# Fitting a minibinder to an MmcQ/YjbR family protein

A tryptophan sits in a loop of this target, sharing a patch of surface with other aromatic rings, methionines and several lysines. The target is an MmcQ/YjbR family DNA-binding protein from Gammaproteobacteria, and that patch was the site for a 72-residue minibinder.

Target sequence: MNRKELINYIKENYNAEPECLWIKYPNYIVFRHNSNSKWFAAIMDVLESKLSDNGSRNMVDVINLKVMPNLTGSLRLKKGVYPAYHMNKEHWISISLSSEFDDNELKSLISESYNLTQ

Starting binder: GEIDYALESEEERDKLYQKALKELKKLAIKLKKAGFTPKEFYEIGREVVGKGKIHVDGAMEDALDYFDALNQ

Predicted starting complex, target first:
């Protein structure tokens, strides 16, 4: 699922609009609950070398999601899953949209993040 | 925009995060006592502590959990 498809999926399934909170970073968007303003997803473009020591100099899209803290270690063992960029690494992960991460598993993690941030 | 190139090491980013979280927790206590909602706390805290600072806005997520957990 690419960036555009993922944005549309979240809009349609969570009744949430993407918000750009930083004028200098027009590709950084967040989805948050209307009731409490907590973020349940953030989509960013980042240099791959900032995600891992062996990352390329290519830009990649990531989605940041909240997860149960006891699952972060096991999730980060999956290809394309990293410690969260700009978020608490004990509660958040980053998933590369350039990876072949399973779409159904991604949708399940988005649902979990939504539930954890209510 | 590649703001992440301008940021210091991950250790330095974490220090900025923890500093922001500390300030947001102080604010959370005051605003909870004053009867503000989580949404109002988010907007005020984001404006006062982290306006325009992406690495600080991440700390707000922990601060919201703290705000919700505060007792009367």
């Amino acid at each position: 699922m690419n960036r555009k498809e993922l944005i549309n999926y979240i809009k349609e399934n969570y009744n949430a609009e993407p918000e750009c909170l930083w004028i200098k970073y027009p590709n950084y968007i967040v989805f948050r609950h209307n009731s409490n303003s907590k973020w349940f997803a953030a989509i960013m473009d980042v240099l791959e070398s900032k995600l891992s020591d062996n990352g390329s100099r290519n830009m990649v899209d990531v989605i940041n999601l909240k997860v149960m803290p006891n699952l972060t270690g096991s999730l980060r063992l999956k290809k394309g899953v990293y410690p969260a960029y700009h978020m608490n690494k004990e509660h958040w992960i980053s998933i590369s949209l350039s990876s072949e991460f399973d779409d159904n598993e991604l949708k399940s993690l988005i649902s979990e993040s939504y539930n954890l941030t209510q | 925009g590649e703001i992440d190139y301008a940021l210091e090491s991950e250790e330095e980013r974490d220090k900025l995060y923890q500093k922001a979280l500390k300030e947001l927790k102080k604010l959370a206590i005051k605003l909870k006592k004053a009867g503000f909602t989580p949404k109002e706390f988010y907007e005020i805290g984001r404006e006062v502590v982290g306006k325009g600072k992406i690495h600080v806005d991440g700390a707000m997520e922990d601060a919201l959990d703290y705000f919700d957990a505060l007792n009367q």

The tryptophan is W39. In the starting complex, the binder's third helix lay across it, the second helix reached the target's R32 and S37, and the N-terminal loop ran past the target's Y25, Y28 and H86. A script chose the substitutions, and each variant was ranked against the best design so far, called the current lead. All the structures and binding effects described here were computed, and none was measured.

## The N-terminal loop

The first variant, Y5→E, replaced a binder tyrosine that rested against the target's L47 and K50. Relative to the starting design, it seemed to leave predicted complex formation about the same and was not kept. The glutamate lay against the target's Y25 and H86 and hydrogen-bonded to Y85 and H86, so one set of contacts may have paid for the other.

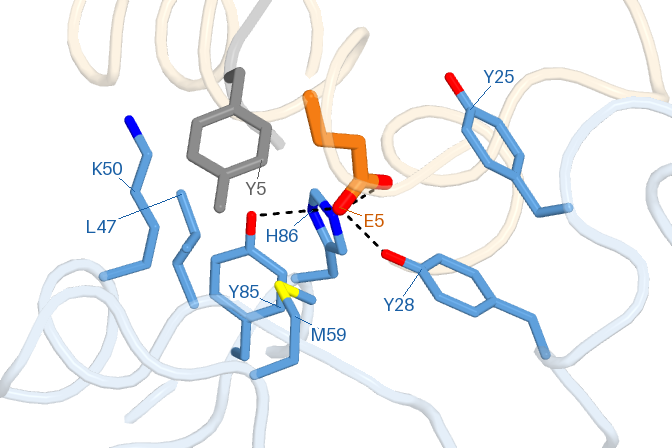
Y5→E near target Y25, L47, K50, Y85 and H86, with the old side chain gray, the new one orange and target residues blue. Here and below, any dashes link polar atoms that lie close in one sampled model; a bond that most other predictions lack is treated as absent in the text.

Next came D4→L + E10→M. The loop's D4 hydrogen-bonded to the target's Y28 and H86, while E10, in the first helix, only grazed the target's K89. When modeled, the pair appeared to impair binding, and it was dropped. No reliable pose emerged. Leucine cannot make the side-chain hydrogen bonds of aspartate, which is a plausible cost, but either substitution could have been responsible.

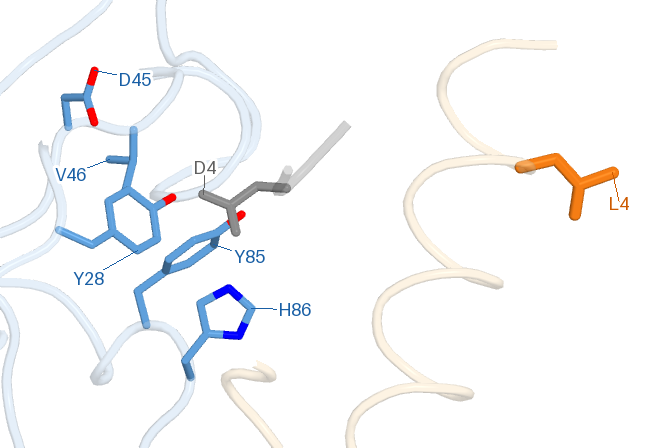
D4→L, laid onto the earlier design's pose, with target Y28, Y85 and H86.

I3→W + Y5→F changed the loop isoleucine that touched the target's Y25, along with the tyrosine beside the target's L47 and K50. Introducing them brought a decline in predicted binding, so the starting design stayed. The binder could not be placed with confidence, leaving no contacts to explain the result or divide the blame.

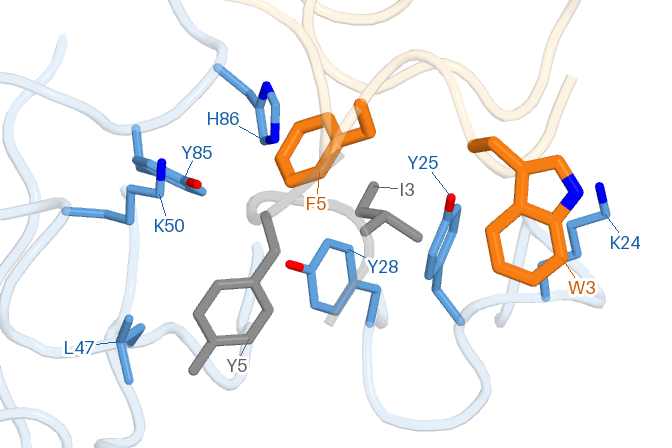
I3→W + Y5→F, laid onto the earlier design's pose, with target Y25, L47 and K50.

L7→T altered a loop residue with no consistent target contact. Predicted affinity was roughly retained, and the current lead stood. The variant's pose was uncertain, so this was only tentative evidence that the position tolerates a smaller, polar side chain.

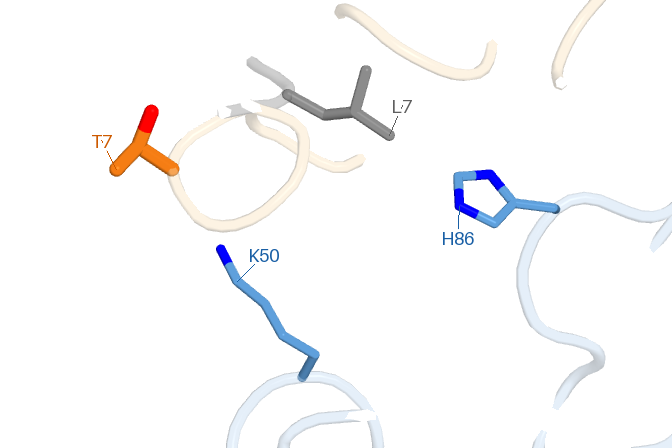
L7→T, laid onto the earlier design's pose, with target K50 and H86.

## The first and second helices

In the binder's second helix, Y42→D removed a tyrosine that hydrogen-bonded to the target's R32 and leaned on R32 and S37. Compared with the current lead, it was predicted to disfavor complex formation and was set aside. There was no trustworthy pose to inspect. An acid beside an arginine sounds attractive, but a short, charged side chain may lose more by shedding water than it recovers at the interface.

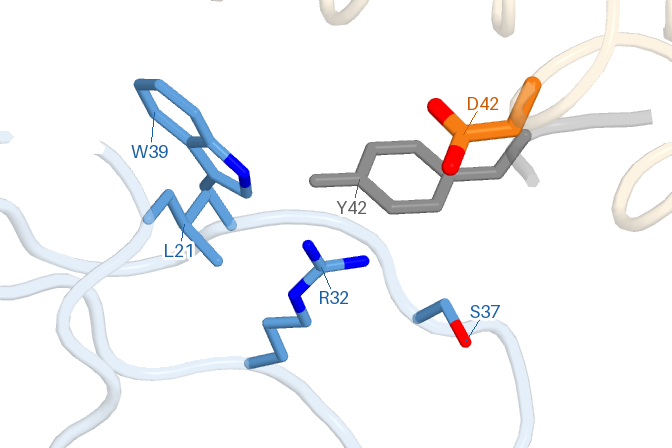
Y42→D with target L21, R32, S37 and W39.

R13→F, in the first helix, replaced an arginine that sat close to another positive charge, the target's K50. In the model it appeared to enhance binding, and this variant became the current lead. The phenylalanine settled against the target's H86. Nearby, the binder's E8 gained a backbone hydrogen bond to target K50, and E10 reached target Y85 and the H86 backbone, although Y5 let go of target L47. Relief of charge repulsion and the new ring contact probably both helped.

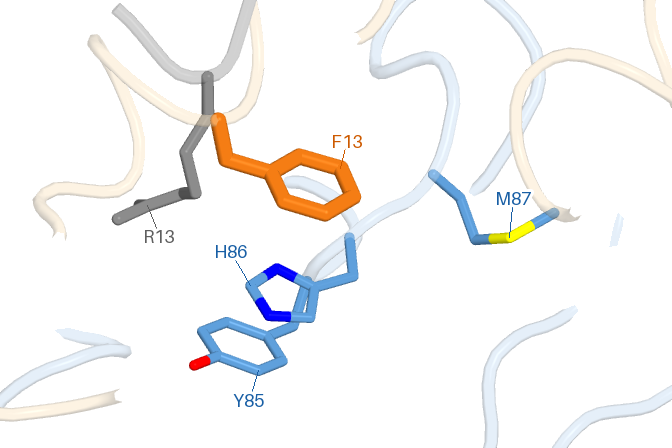
R13→F with target Y85, H86 and M87.

The binder's E10 now touched the target's Y85, H86 and K89, hydrogen-bonding to H86 and forming a salt bridge with K89. Introducing E10→F gave a large decline in predicted binding, so the glutamate stayed. No dependable pose was found, but a phenyl ring offers neither the charge nor the hydrogen bonding that this spot seemed to reward.

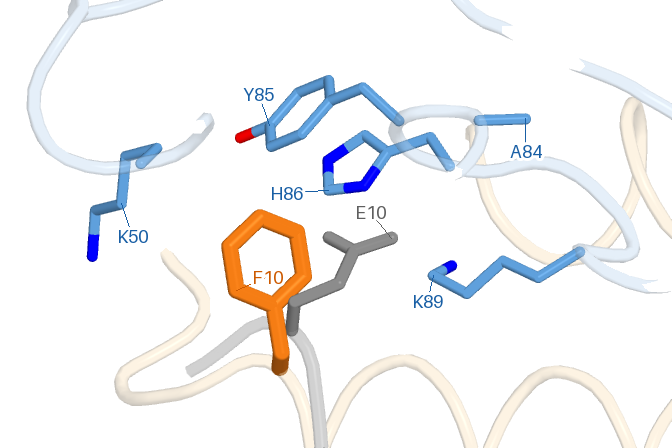
E10→F, laid onto the earlier design's pose, with target Y85, H86 and K89.

## The third helix over the target's W39

G58→F put a ring where a third-helix glycine had only brushed the target's W39, H86 and M87. Relative to the current lead, it seemed to favor modeled complex formation by a wide margin, and it was carried forward. F58 nestled among the target's W22, W39, M44, H86 and M87, suggesting that glycine had left a largely hydrophobic pocket empty. Elsewhere, the binder's K39 picked up target N34 and N36, while E10 lost part of its hold on target H86 and K89.

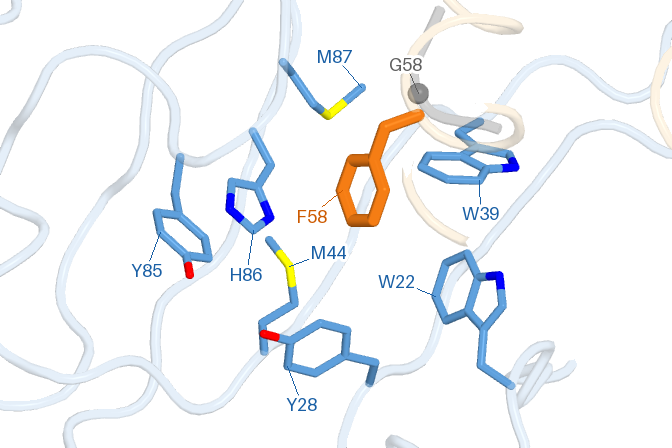
G58→F with target W22, W39, M44, H86 and M87.

One turn along, E61→F replaced a glutamate that lay against the target's W39 and M87 and hydrogen-bonded to the backbone and side chain of W39. Predicted affinity was sharply diminished, and the variant was dropped. The ring touched target W39, M87 and W92, but the hydrogen bonds were gone, as were the binder's K39 contacts with target N34 and N36. A side chain this bulky may have kept the helices from seating well.

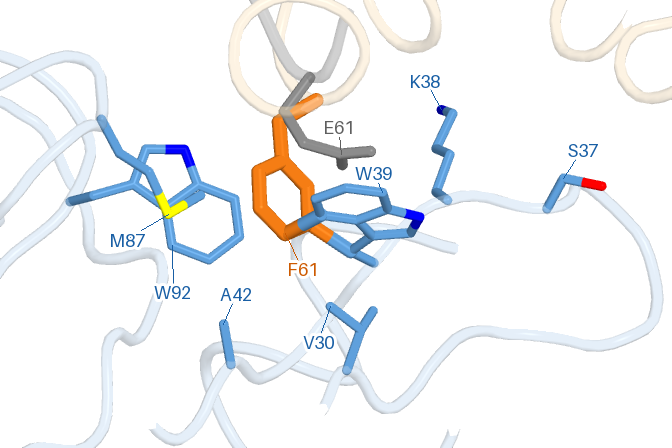
E61→F with target W39, M87 and W92.

## The flanks at the target's R32 and H86

Y42→E returned to the binder tyrosine beside the target's R32 and S37. As modeled, it appeared to impair binding and was not kept. The glutamate did form a salt bridge with R32 and a hydrogen bond to S37, but the binder's K39 lost target N34 and N36, and its D57 slipped off target W39. Together with the aspartate result, this suggested that negative charge was a poor fit here even with a partner in reach.

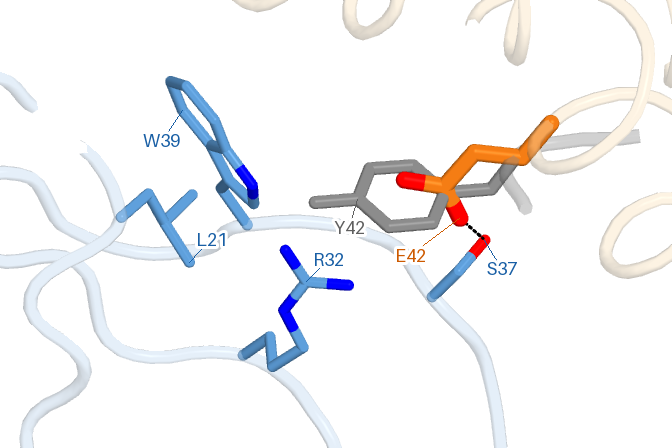
Y42→E with target R32, S37 and W39.

F13→L exchanged the binder ring resting on the target's H86 for a branched side chain. With it came a decline in computed binding, and F13 remained. Leucine still touched H86, but the binder's E10 lost its contact with target Y85 and its hydrogen bond to H86. The ring may therefore have helped position its neighbor, beyond simply removing the original arginine's charge.

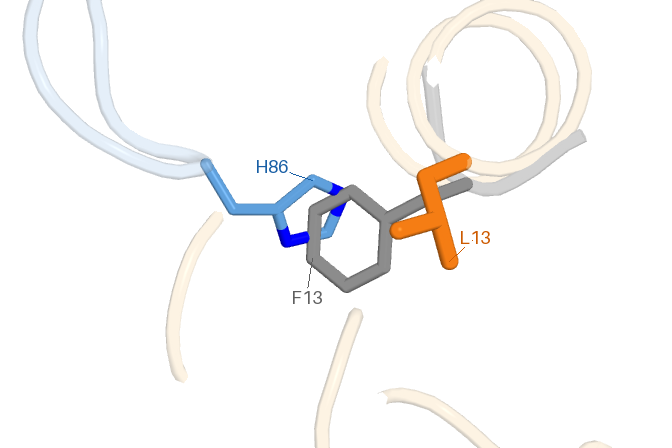
F13→L with target H86.

Y42→Q placed a neutral amide where the tyrosine met the target's R32 and S37. Expected affinity was about level with the current lead, which stayed. Glutamine made only glancing contact with those residues, so the ring seemed dispensable. The contacts lost elsewhere matched those lost with glutamate, which pointed to charge as the likelier trouble with the acids.

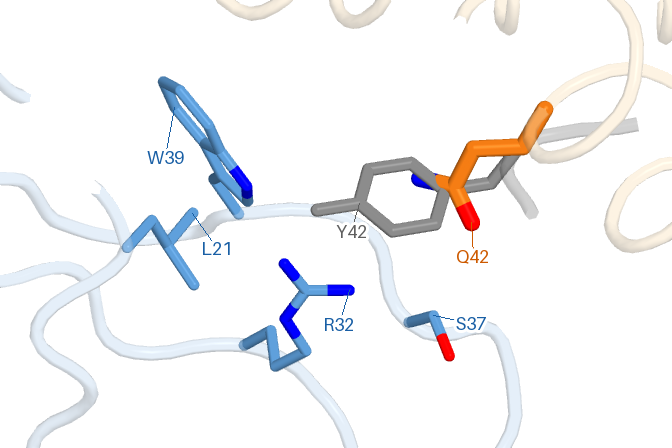
Y42→Q with target R32, S37 and W39.

K39→S shortened a second-helix lysine that hydrogen-bonded to the backbone of the target's N34 and lay against N36. Against the current lead, predicted complex formation seemed essentially unaffected, and the lysine was retained. Serine hydrogen-bonded to target S37 instead, while the binder's Y42 lost its bond to target R32. This polar edge apparently accepted more than one arrangement.

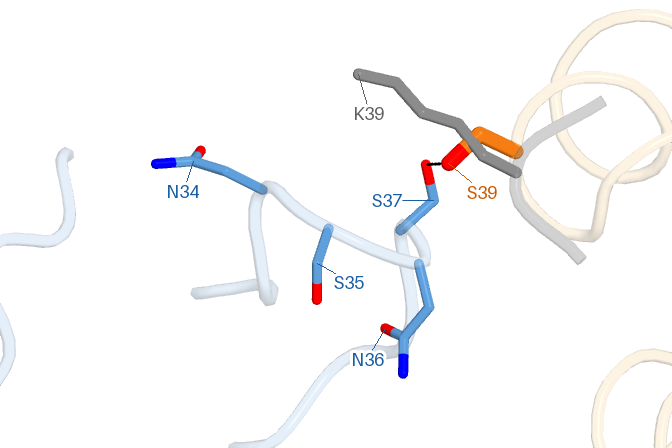
K39→S with target N34, S35, N36 and S37.

F13→L + K39→S changed both the ring on the target's H86 and the lysine by the target's N34 and N36. The combination appeared to weaken modeled binding and was discarded. L13 still touched H86 and S39 again bonded to target S37. The binder's Y42 moved its hydrogen bond from target R32 to W39, and E10 lost its bond to H86. Given how each substitution had fared alone, leucine was the probable cause.

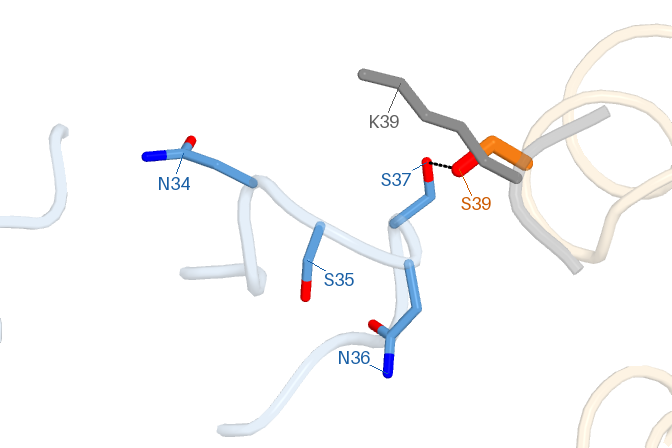
K39→S, from the paired variant, with target N34, S35, N36 and S37.

## The third helix near the target's K38

D65→G removed a binder aspartate that formed salt bridges with the target's K38 and K66. The result was a decline in predicted binding, so D65 stayed. Glycine made no lasting target contact, and the binder's E61 lost a hydrogen bond to target W39. Losing the charge pairing was the likely cost, perhaps compounded by glycine's tendency to loosen a helix.

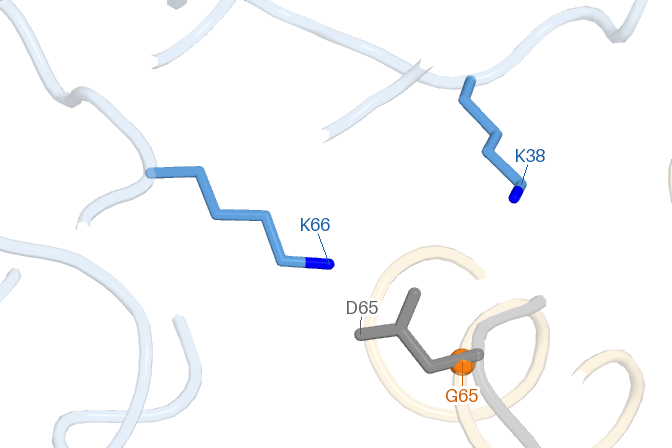
D65→G with target K38 and K66.

E61→P revisited the glutamate that hydrogen-bonded to the target's W39 and touched W39 and M87. Predicted affinity improved, and the variant became the current lead. Proline kept contact with both residues without those hydrogen bonds. The binder's E10 also regained contacts with target H86 and K89, though that had happened with phenylalanine at 61 too and could not explain the gain alone. Proline often disrupts helices, but its compact ring may have fitted a space too tight for phenylalanine while avoiding a partly buried charge.

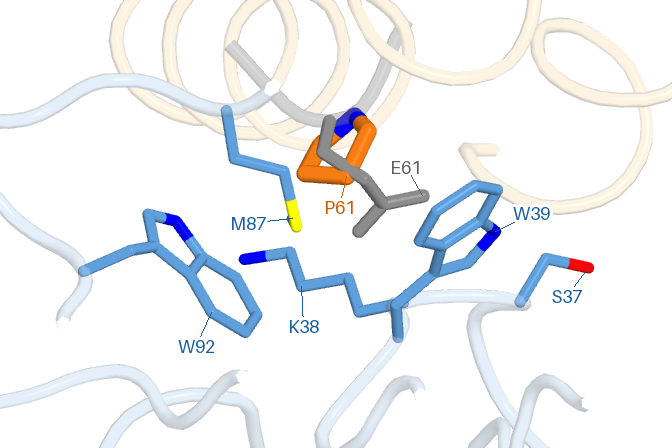
E61→P with target K38, W39, M87 and W92.

## Along the target's H86 loop

Y17→E changed a first-helix tyrosine that only skimmed the target's H86, M87 and N88. Relative to the current lead, it seemed to make little difference to computed complex formation and was not adopted. Glutamate was similarly distant from H86 and M87, so there was probably little to lose or gain.

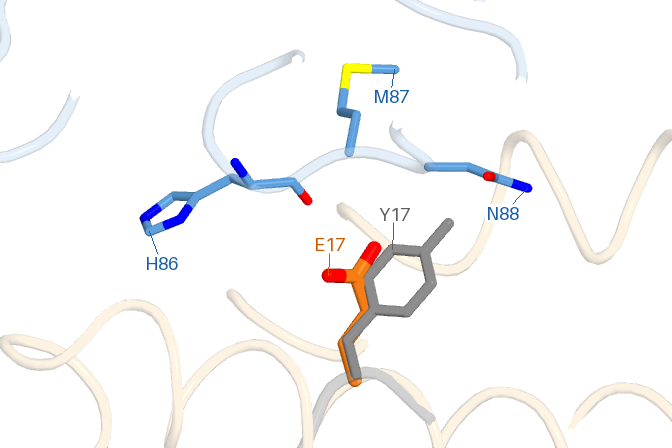
Y17→E with target H86, M87 and N88.

F13→L was then tried with P61 in place, again replacing the ring against the target's H86. This time the model showed severely impaired binding, and F13 was kept. Leucine still reached H86, but the binder's E10 lost its contact with target Y85 and its hydrogen bonds to the H86 backbone and side chain. The penalty may have been larger because E10 had more to lose in this design.

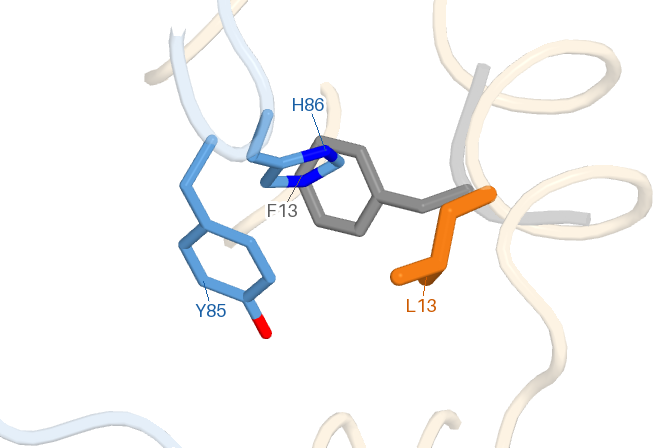
F13→L with target Y85 and H86.

E8→L + Y17→R replaced a loop glutamate whose backbone hydrogen-bonded to the target's K50, together with the tyrosine at the fringe of the target's H86, M87 and N88. Introducing the pair improved predicted binding, and both were carried forward. L8 preserved the backbone bond. R17 lay against target M87 and hydrogen-bonded to the backbone of H86 and M87, despite the nearby positive charge of K89. Arginine's long reach toward backbone carbonyls is an appealing explanation, but neither substitution was tested alone, so the credit belongs to the pair.

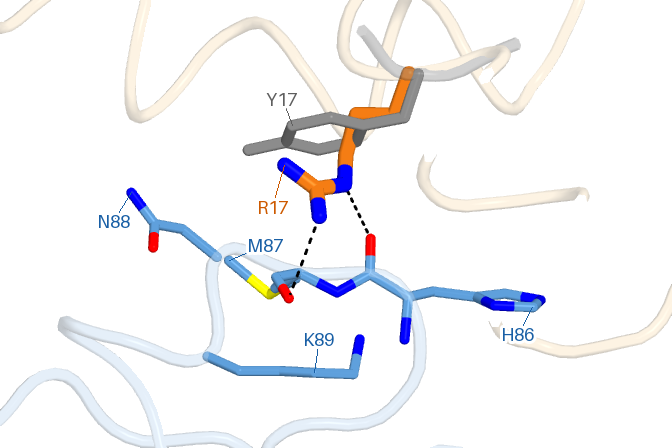
Y17→R, from the paired variant, with target H86, M87, N88 and K89.

## The whole interface

The best design overall carried E8→L + R13→F + Y17→R + G58→F + E61→P. Its predicted binding ranked far above that of the start, and its interface was modeled with confidence.

Final binder: GEIDYALLSEEEFDKLRQKALKELKKLAIKLKKAGFTPKEFYEIGREVVGKGKIHVDFAMPDALDYFDALNQ

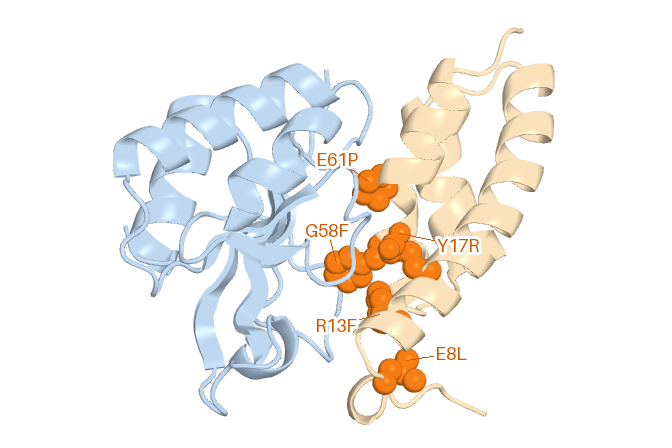
The whole final complex, with the target pale blue, the binder pale orange and the side chains that differ from the start shown as orange spheres.

Above all, the predictions favored filling the pocket beside the target's W39. Phenylalanine at binder position 58 did so, ending up among target W22, Y28, W39, M44, H86 and M87. At nearby position 61, they preferred compact proline to glutamate and strongly disfavored phenylalanine.

Along the target's H86 loop, the predictions favored an aromatic ring at binder position 13 and a glutamate at 10, able to hydrogen-bond to target H86 and pair with K89. Arginine at 17 was favored in company with leucine at 8. Facing the target's K38 and K66, an aspartate at binder position 65 was worth keeping.

The edges looked more forgiving, with glutamate at binder position 5, serine at 39 and glutamine at 42 each about neutral. By these predictions, a binder for this site should avoid an acid at 42, arginine or leucine at 13, phenylalanine at 10 or 61, and glycine at 58 or 65.